The target is a SiaC family regulatory phosphoprotein domain-containing protein from Gammaproteobacteria.

Target sequence: MLNKTSAFLDETREQTIHISVQLNYFNSSSTKMLFSLFDRLNLAAEEGNTVVLDWHHDIDDETILEFGLELAEDFPAIEFHAHAIES

Starting minibinder: SNNRRKRFLLIIIITFEDDEEEVFEIEVEEADSEDVLADLLADILDRVLELAKKGKPATVHIPIIIDEDGEEVVIRITITVSPRNEEEEEEQ

Structure prediction before any mutation:
């Protein structure tokens, strides 16, 4: 069934959506999933909501950090914050 | 040939201000499970936004495990949706 109404986020009240994401690493499946989720969140932000993303990465994991930065560039309506985690 | 299997496990914990919790456990075993996962997360977001519009802000914790040919990706997502309270309160 492709009867999804993903644009149902158009209500009148401004909401604050705070997202926290942490992952150990990624592959093509997780990348596709996260891009789809963030595309939806970016649309919500363009419709007047405040969307804040806290992206958690191990302080030594530049690959996870760079992945988050790529998401931030692709979805500029989301307020992106990177958080380094010490092990 | 052995069909490739993807499975993911989601646990959805919705916590409300009055200490009520709803817990859902969802397991999907399908070759195209990333589309199913994306649709499911969108539905969860819509539900949480609807609850916030009704004055019931909630926090959702979603630990996700994606198992693909023995490679396990663990993702933790927390979503908090709250209304903007610019309307002054009417407590009496």
């Amino acid at each position: 069934m492709l009867n999804k109404t993903s644009a149902f986020l158009d209500e009148t009240r401004e909401q604050t959506i705070h997202i926290s994401v942490q992952l150990n690493y990624f592959n093509s499946s997780s990348t596709k999933m996260l891009f789809s989720l963030f595309d939806r969140l970016n649309l919500a932000a363009e419709e007047g909501n405040t969307v804040v993303l806290d992206w958690h990465h191990d302080i030594d994991d530049e690959t996870i950090l760079e992945f988050g930065l790529e998401l931030a560039e692709d979805f500029p309506a989301i307020e992106f914050h990177a958080h380094a985690i010490e092990s | 040939s052995n069909n490739r299997r993807k499975r993911f496990l989601l646990i959805i914990i919705i916590t409300f201000e009055d200490d009520e919790e709803e817990v859902f456990e969802i397991e999907v075993e399908e070759a195209d499970s990333e589309d199913v996962l994306a649709d499911l997360l969108a539905d969860i977001l819509d539900r949480v936004l609807e609850l916030a519009k009704k004055g019931k802000p909630a926090t959702v914790h979603i630990p996700i495990i994606i198992d693909e040919d023995g490679e396990e990706v663990v993702i933790r997502i927390t979503i908090t949706v709250s209304p903007r309270n610019e309307e002054e309160e009417e407590e009496q």

Every structure and every verdict on binding here comes from computation, not from experiment.

The first mutant, p.Leu37Gly/p.Lys53Arg, ranks about level with the starting design. Binder Leu37 rests against target Met33, and glycine gives up most of that contact. Further along the same helix, arginine at 53 reaches target Thr12, where lysine only grazed Glu11 and Gln15. The effects may cancel, or both may be small. The start remains the incumbent, the best design so far.

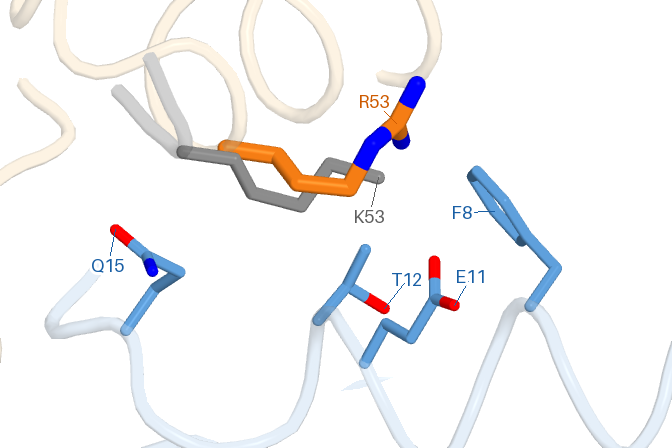
The p.Lys53Arg swap near target Glu11, Thr12 and Gln15, with the old side chain gray, the new one orange and target residues blue. Each close-up shows one of several predicted models, with close polar atoms joined by dashes; the text counts only contacts that most of the models share.

With p.Leu49Ile/p.Arg76Asn, predicted affinity increases. On the binder's helix, isoleucine at 49 keeps leucine's contact with target Ile17 but lets go of Gln15. Position 76 lies on the binder strand that pairs with a target strand, and asparagine makes the same backbone hydrogen bond to target Gln22 that arginine did. These contacts don't explain the gain, but both swaps carry forward.

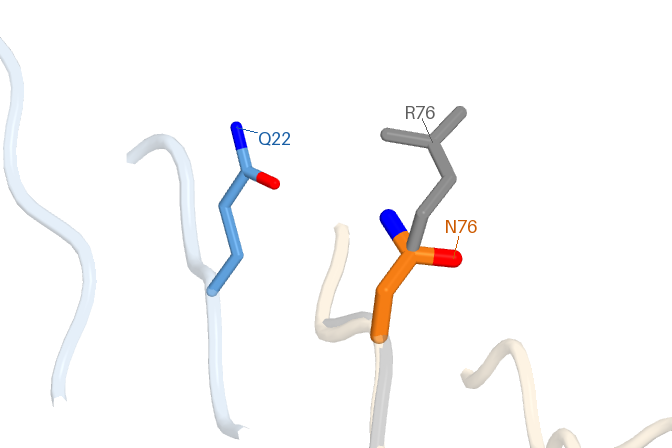
The p.Arg76Asn swap beside target Gln22.

Next comes p.Thr78Ile/p.Val81Lys/p.Glu90Arg, a large predicted loss that leaves no reliable bound model. In the incumbent's pairing strand, Thr78 bonds to the backbone of target Ser20, and Val81 sits against target Gln15 and Ile17. Binder Glu90, in a loop, has no lasting contact. Forcing a charged lysine against the greasy isoleucine is a plausible cause, though it isn't tested alone.

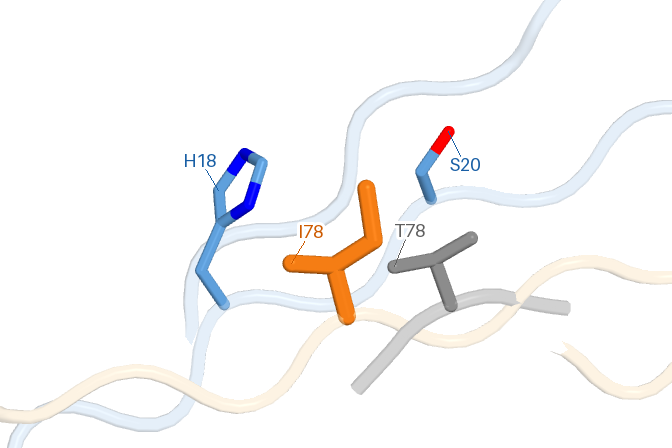
The p.Thr78Ile swap near target His18 and Ser20, with the mutant laid onto the earlier design's pose.

The mutant p.Lys6Gln/p.Ala42Glu/p.Ala52Met ranks lower. The loop's Lys6 hydrogen bonds to target Ser29, which glutamine hardly reaches. On the binder's helix, Ala42 nestles against target Arg40, and glutamate forms no salt bridge there despite its complementary charge. Methionine at 52 only skims target Gln15, as alanine did. Two useful contacts seem to fade with nothing to replace them.

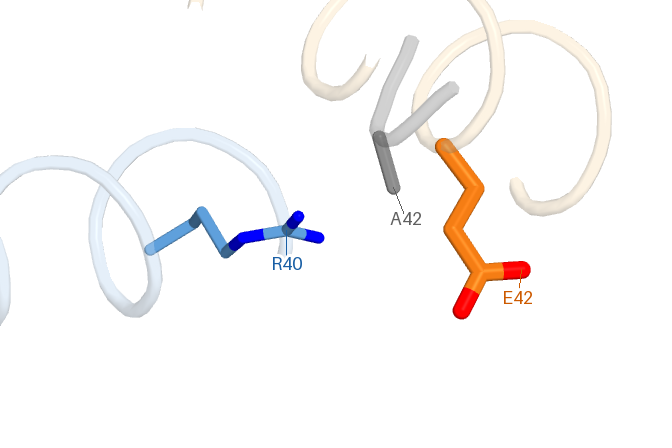
The p.Ala42Glu swap near target Arg40, with the old binder laid onto the new pose.

For p.Ala42Ile/p.Ala52Ser/p.Glu87Pro, the result is a predicted gain. Isoleucine at 42 extends alanine's contact with target Arg40 to Ser36 and Leu37 on the same target helix, and binder Ala38 now meets target Met33. Serine at 52 adds a hydroxyl that hydrogen bonds to target Gln15. Loop position 87 stays clear of the target. Better packing and the new bond could both contribute, and all three swaps join the incumbent.

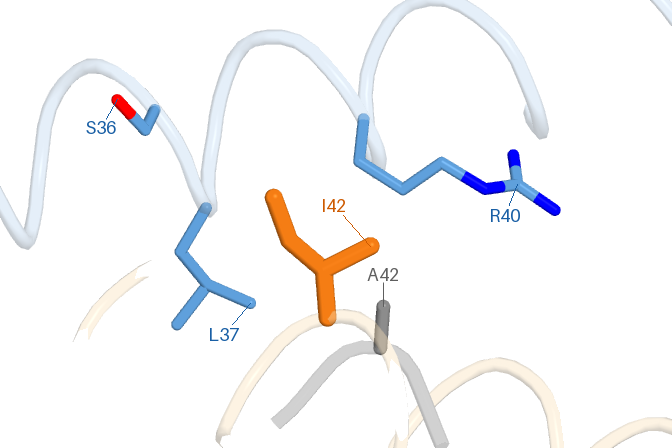
The p.Ala42Ile swap with target Ser36, Leu37 and Arg40.

Under p.Leu45Phe/p.Glu71Met/p.Val74Ala, predicted affinity decreases. Binder Leu45 touches target Leu41, while phenylalanine also reaches Ile17, Arg40 and Ala44. Methionine at 71 settles against target Tyr25, and alanine at 74 keeps the hydrogen bonds to target Asn24 but loses valine's packing. Meanwhile, binder Ile66 and Ile77 leave target Ser30 and Ile19. The bulky ring may be wedging the surfaces apart.

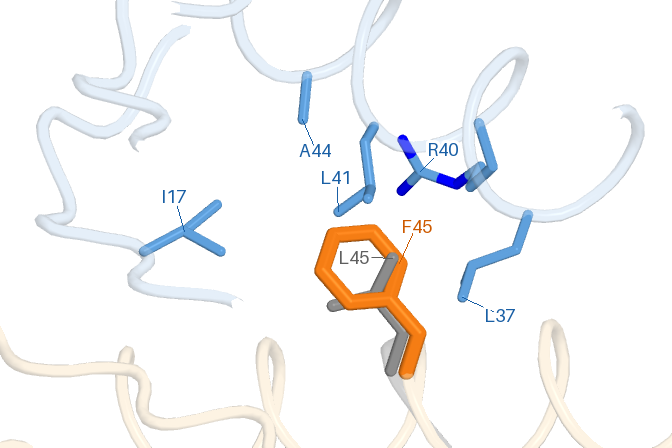
The p.Leu45Phe swap among target Ile17, Leu37, Arg40, Leu41 and Ala44.

Trying p.Asp67Thr/p.Val74Ile/p.Arg84Lys leaves the ranking essentially unchanged. Binder position 67 has no stable contact either way, and isoleucine at 74 meets target Asn24 just as valine does. In the loop after the pairing strand, lysine keeps arginine's contacts and adds a salt bridge to target Glu14 and hydrogen bonds to Gly48 and Thr50. Such bonds may earn little when water competes for them. The incumbent stays.

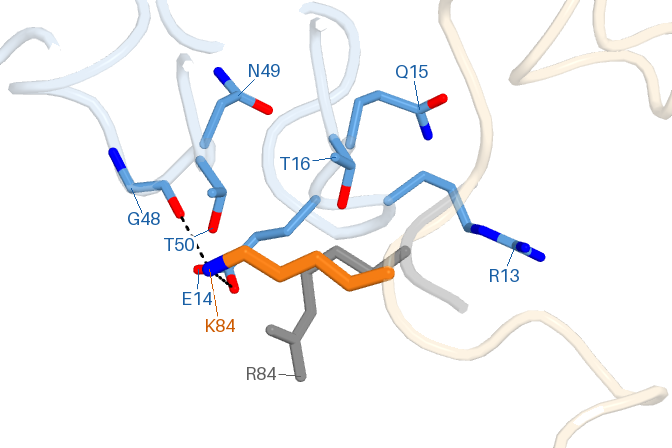
The p.Arg84Lys swap with target Glu14, Gln15, Gly48 and Thr50.

The pair p.Lys6Glu/p.Glu34Met brings a predicted loss. Reversing the charge at binder position 6 removes the hydrogen bond to target Ser29. On the helix, methionine at 34 keeps glutamate's contact with that serine and adds target Met33, but binder Ile42 and Ile66 slip off target Ser36 and Ser30. The extra nonpolar contact apparently cannot cover these losses.

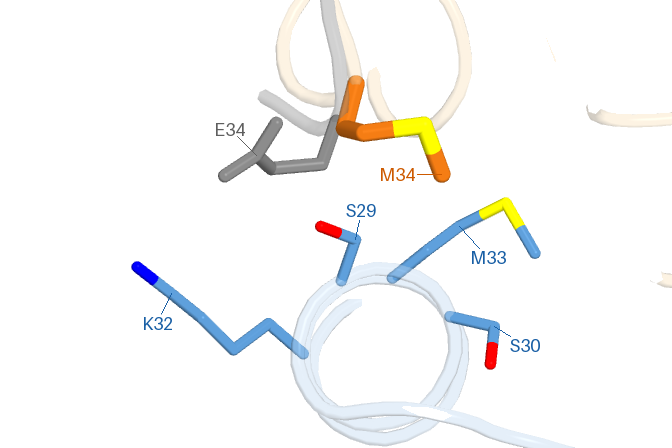
The p.Glu34Met swap near target Ser29, Lys32 and Met33.

With p.Leu41Met/p.Lys53Gln/p.Ser82Thr, the design ranks lower. Methionine at binder position 41 covers target Met33 and Leu37 as leucine did, and threonine at 82 preserves the backbone bond to target Thr16. Glutamine at 53 touches target Thr12 in place of Gln15, and binder Ala38 loses target Met33. New contacts appear elsewhere too, so no clear cause emerges.

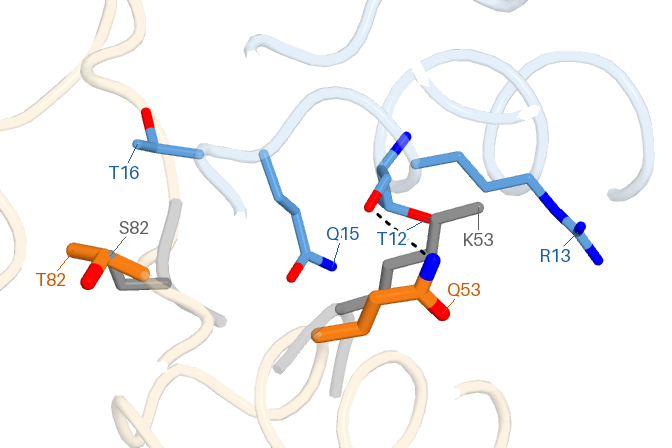
The p.Lys53Gln and p.Ser82Thr swaps near target Thr12, Gln15 and Thr16.

The mutant p.Ser52Gln/p.Thr80Ala/p.Arg84Ile ties with the incumbent, which stays. Glutamine at 52 drops the hydrogen bond to target Gln15. Isoleucine at 84 still touches target Glu14 but loses the backbone bond to it, so neither bond looks essential. Alanine at 80 pairs with target His18 as threonine did, since that bond uses only main-chain atoms.

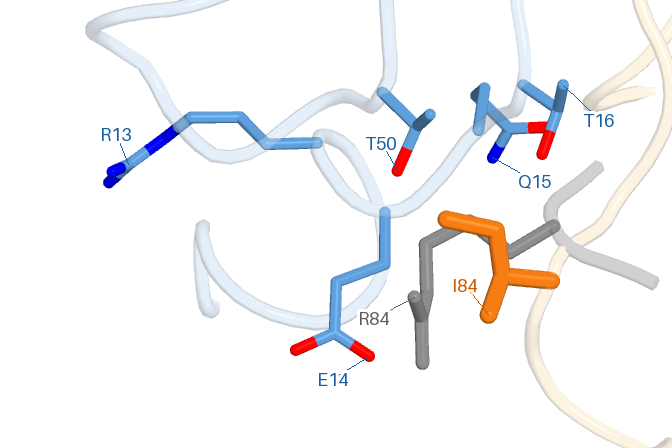
The p.Arg84Ile swap near target Glu14 and Gln15.

After p.Asp46Arg/p.Ile49Phe/p.Val74Ile, predicted affinity decreases sharply. The binder's Asp46 forms a salt bridge with target Arg40, whereas arginine brings a like charge and bonds to the backbone of target Lys4 instead. Phenylalanine at 49 abandons target Ile17 for Phe8 and Gln15, and isoleucine at 74 loses the bonds to target Asn24. Since p.Val74Ile appeared earlier in a neutral mutant, the two helix swaps are the likelier culprits.

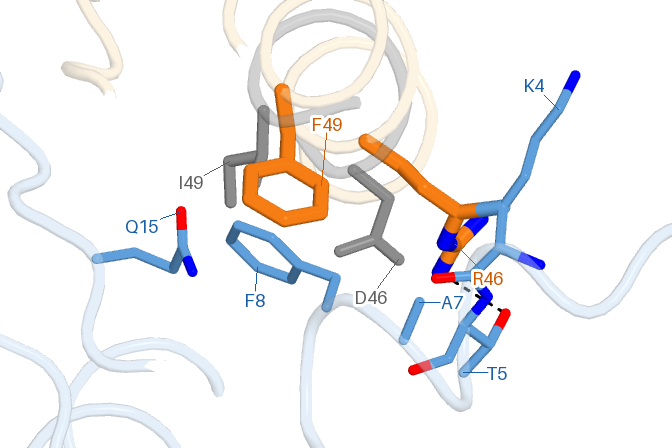
The p.Ile49Phe and p.Asp46Arg swaps near target Lys4, Phe8 and Gln15, with the old binder laid onto the new pose.

Combining p.Val73Leu/p.Ser82Tyr gives a predicted loss. Near one end of the pairing strand, leucine meets target Tyr25 as valine did. At the other, tyrosine keeps the backbone bond to target Thr16 and adds side-chain packing. However, binder Ile66 leaves target Ser30, Ala38 leaves target Met33, and Arg84 loses its backbone bond to target Glu14. The larger side chains may shift how the binder sits.

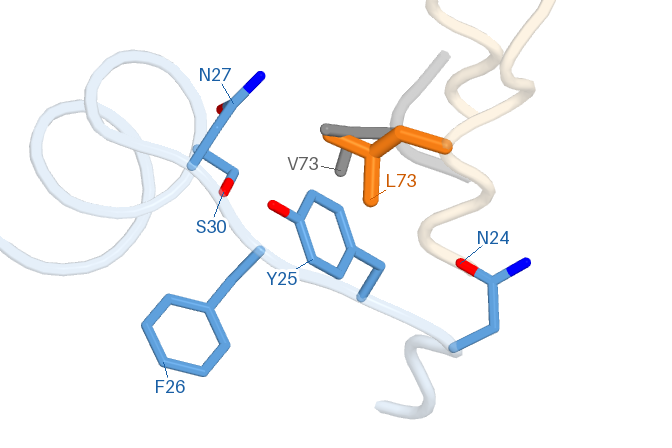
The p.Val73Leu swap beside target Tyr25 and Ser30.

The trio p.Asp46His/p.Glu68Ala/p.Ile79Val ranks lower. Histidine at 46 trades the salt bridge with target Arg40 for contacts with Ala7, Phe8 and Glu11. Alanine at binder strand position 68 cannot make glutamate's hydrogen bonds to target Asn27 and Ser29, while valine at 79 still reaches target Ile19. Losing both acidic anchors is a reasonable explanation.

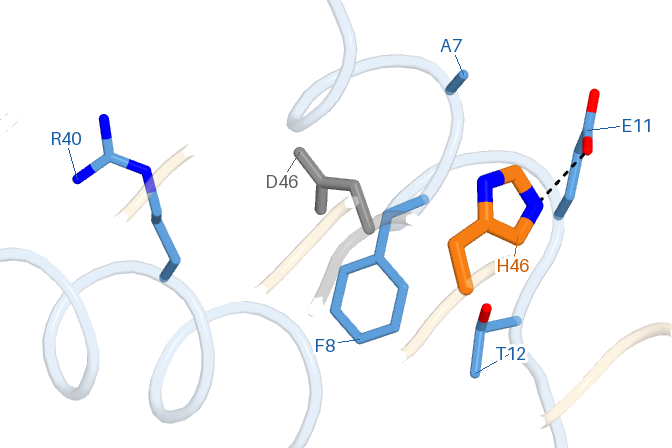
The p.Asp46His swap with target Ala7, Phe8, Glu11 and Arg40.

For p.Asp35Gln/p.Ala38Phe/p.Ser82Asn, the predicted loss is large. Neutral glutamine gives up binder Asp35's salt bridge to target Lys32, though binder Glu34 picks one up. Phenylalanine at 38 presses on target Lys32 and Met33, and neighboring binder Leu37 loses its hold on that methionine. Asparagine at 82 keeps the backbone bond to target Thr16. Crowding between the two helices seems likely.

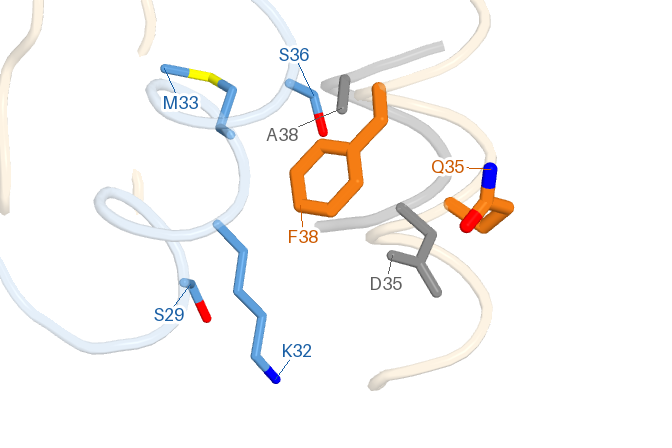
The p.Ala38Phe and p.Asp35Gln swaps near target Lys32 and Met33.

With p.Glu68Met/p.Ile77Lys/p.Ile79Ala, the design ranks far lower, and no trustworthy complex emerges. In the incumbent, Glu68 bonds to target Asn27 and Ser29, while Ile77 and Ile79 on the pairing strand both lean on target Ile19. The swaps remove a polar anchor, shrink one nonpolar side chain and put a charge on the other. Any of these could contribute.

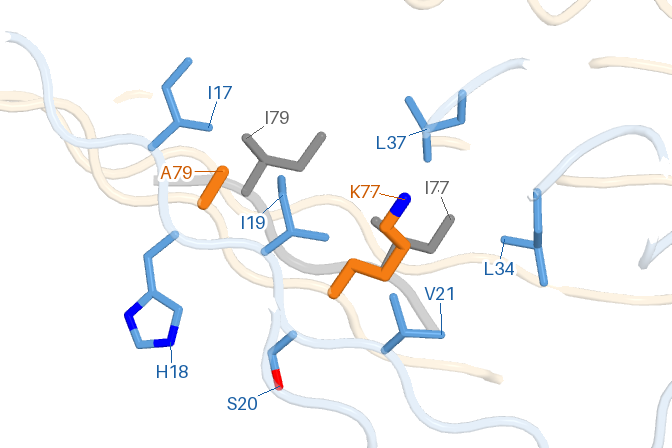
The p.Ile77Lys and p.Ile79Ala swaps near target Ile17, Ile19 and Val21.

The mutant p.Asp35Asn/p.Ile79Ala shows a predicted loss. Asparagine at 35 lacks the charge for a salt bridge with target Lys32, and alanine at 79 is too short to do more than brush target His18 and Ile19. Binder Ile77 also loses target Ile19, and Val74 loses its bonds to target Asn24. A bound model survives, so p.Ile79Ala alone probably doesn't explain the previous collapse.

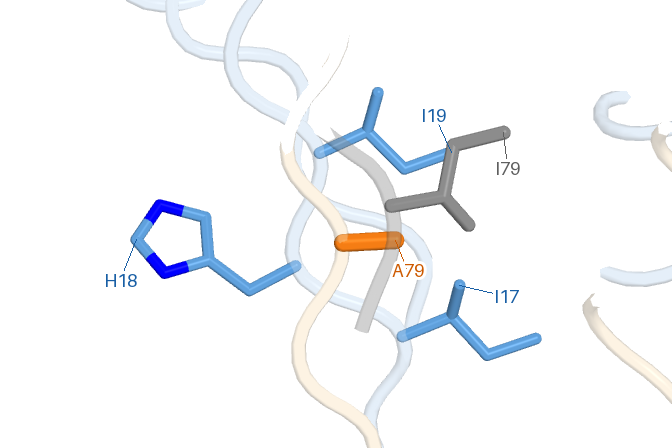
The p.Ile79Ala swap beside target His18 and Ile19.

Given p.Lys6Asp/p.Glu34Arg, predicted affinity decreases. Aspartate at 6 loses the hydrogen bond to target Ser29, while arginine at 34 touches that serine as glutamate did. All three replacements of binder Lys6 have lost this bond and ranked lower, which suggests the lysine helps, although each came with other swaps. Arginine's charge may also sit poorly near target Lys32.

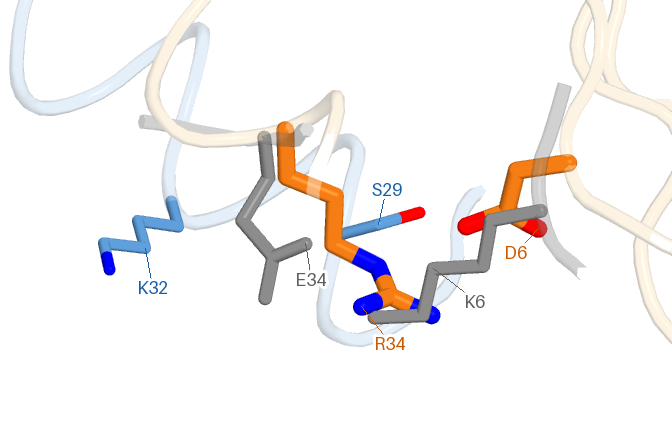
The p.Glu34Arg and p.Lys6Asp swaps near target Ser29 and Lys32.

The mutant p.Phe24Val/p.Glu27Arg/p.Ser82Tyr ranks higher. Positions 24 and 27 lie on a binder strand with no lasting target contact, so any effect is presumably indirect. Tyrosine at 82 again adds packing on target Thr16. Binder Glu34 gains a hydrogen bond to target Ser29, while Val74 loses its bonds to target Asn24. The same tyrosine ranked lower alongside p.Val73Leu, so it can't simply take the credit. All three swaps carry forward.

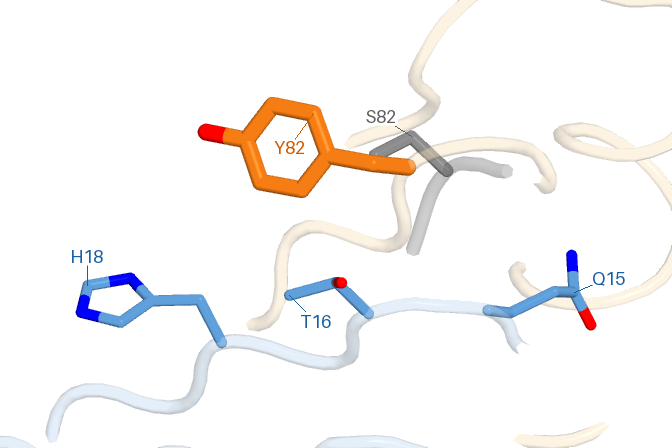
The p.Ser82Tyr swap near target Gln15, Thr16 and His18.

Against this incumbent, p.Phe8Leu/p.Glu34Asn/p.Val73Trp is a large predicted loss. Leucine at binder position 8 loses phenylalanine's contact with target Ser29. Asparagine at 34 bonds to that serine's backbone but no longer packs against it or target Lys32. Tryptophan at 73 reaches beyond target Tyr25 to Ser30, and binder Glu68 loses its bond to target Ser29. The bulky ring and the shorter side chains may together unsettle this corner.

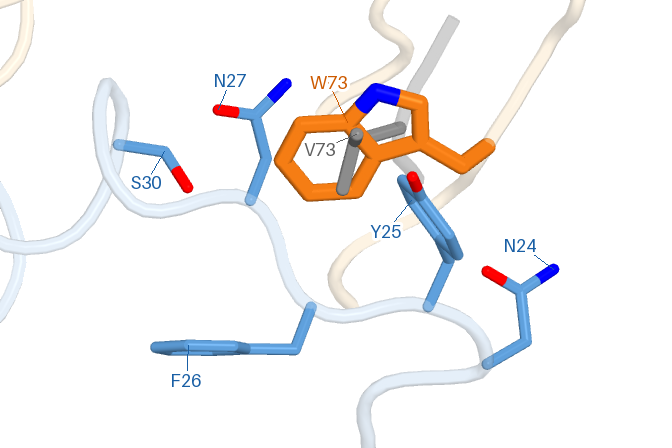
The p.Val73Trp swap with target Tyr25 and Ser30.

The best design overall carries p.Phe24Val/p.Glu27Arg/p.Ala42Ile/p.Leu49Ile/p.Ala52Ser/p.Arg76Asn/p.Ser82Tyr/p.Glu87Pro. It ranks far higher than the start, and its interface is predicted with confidence.

Final minibinder: SNNRRKRFLLIIIITFEDDEEEVVEIRVEEADSEDVLADLLIDILDRVIELSKKGKPATVHIPIIIDEDGEEVVINITITVYPRNEPEEEEQ

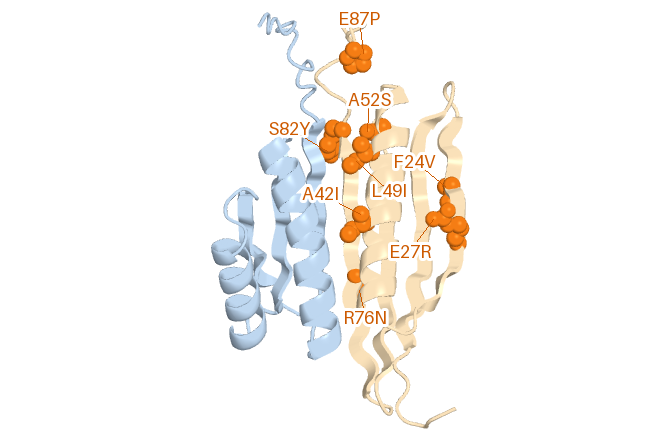
The final complex, with the target pale blue, the binder pale orange and side chains that differ from the start as orange spheres.

The predictions favor a binder that extends the target's sheet, with the backbones of binder positions 76, 78, 80 and 82 bonded to target Gln22, Ser20, His18 and Thr16. These bonds survive various side-chain changes. The intervening binder positions, 75, 77, 79 and 81, appear to need branched nonpolar residues to cover target Leu23, Ile19 and Ile17.

On the binder's helix, the predictions favor medium-sized nonpolar side chains: Leu41 against target Met33, Ile42 against target Arg40, Leu45 against target Leu41, and Ile49 against target Ile17. Acidic residues suit the margins, with binder Asp46 pairing with target Arg40, and binder Glu34 and Glu68 bonding to target Ser29. Binder Lys6, Phe8 and Asp35 also look worth keeping.

Although most swaps were tested in groups, the predictions argue against lysine at binder positions 77 or 81, alanine at 79, loss of the acid at 46, and large aromatic rings at 38, 45, 49 or 73. A bigger side chain can touch more of this target while its neighbors lose their grip.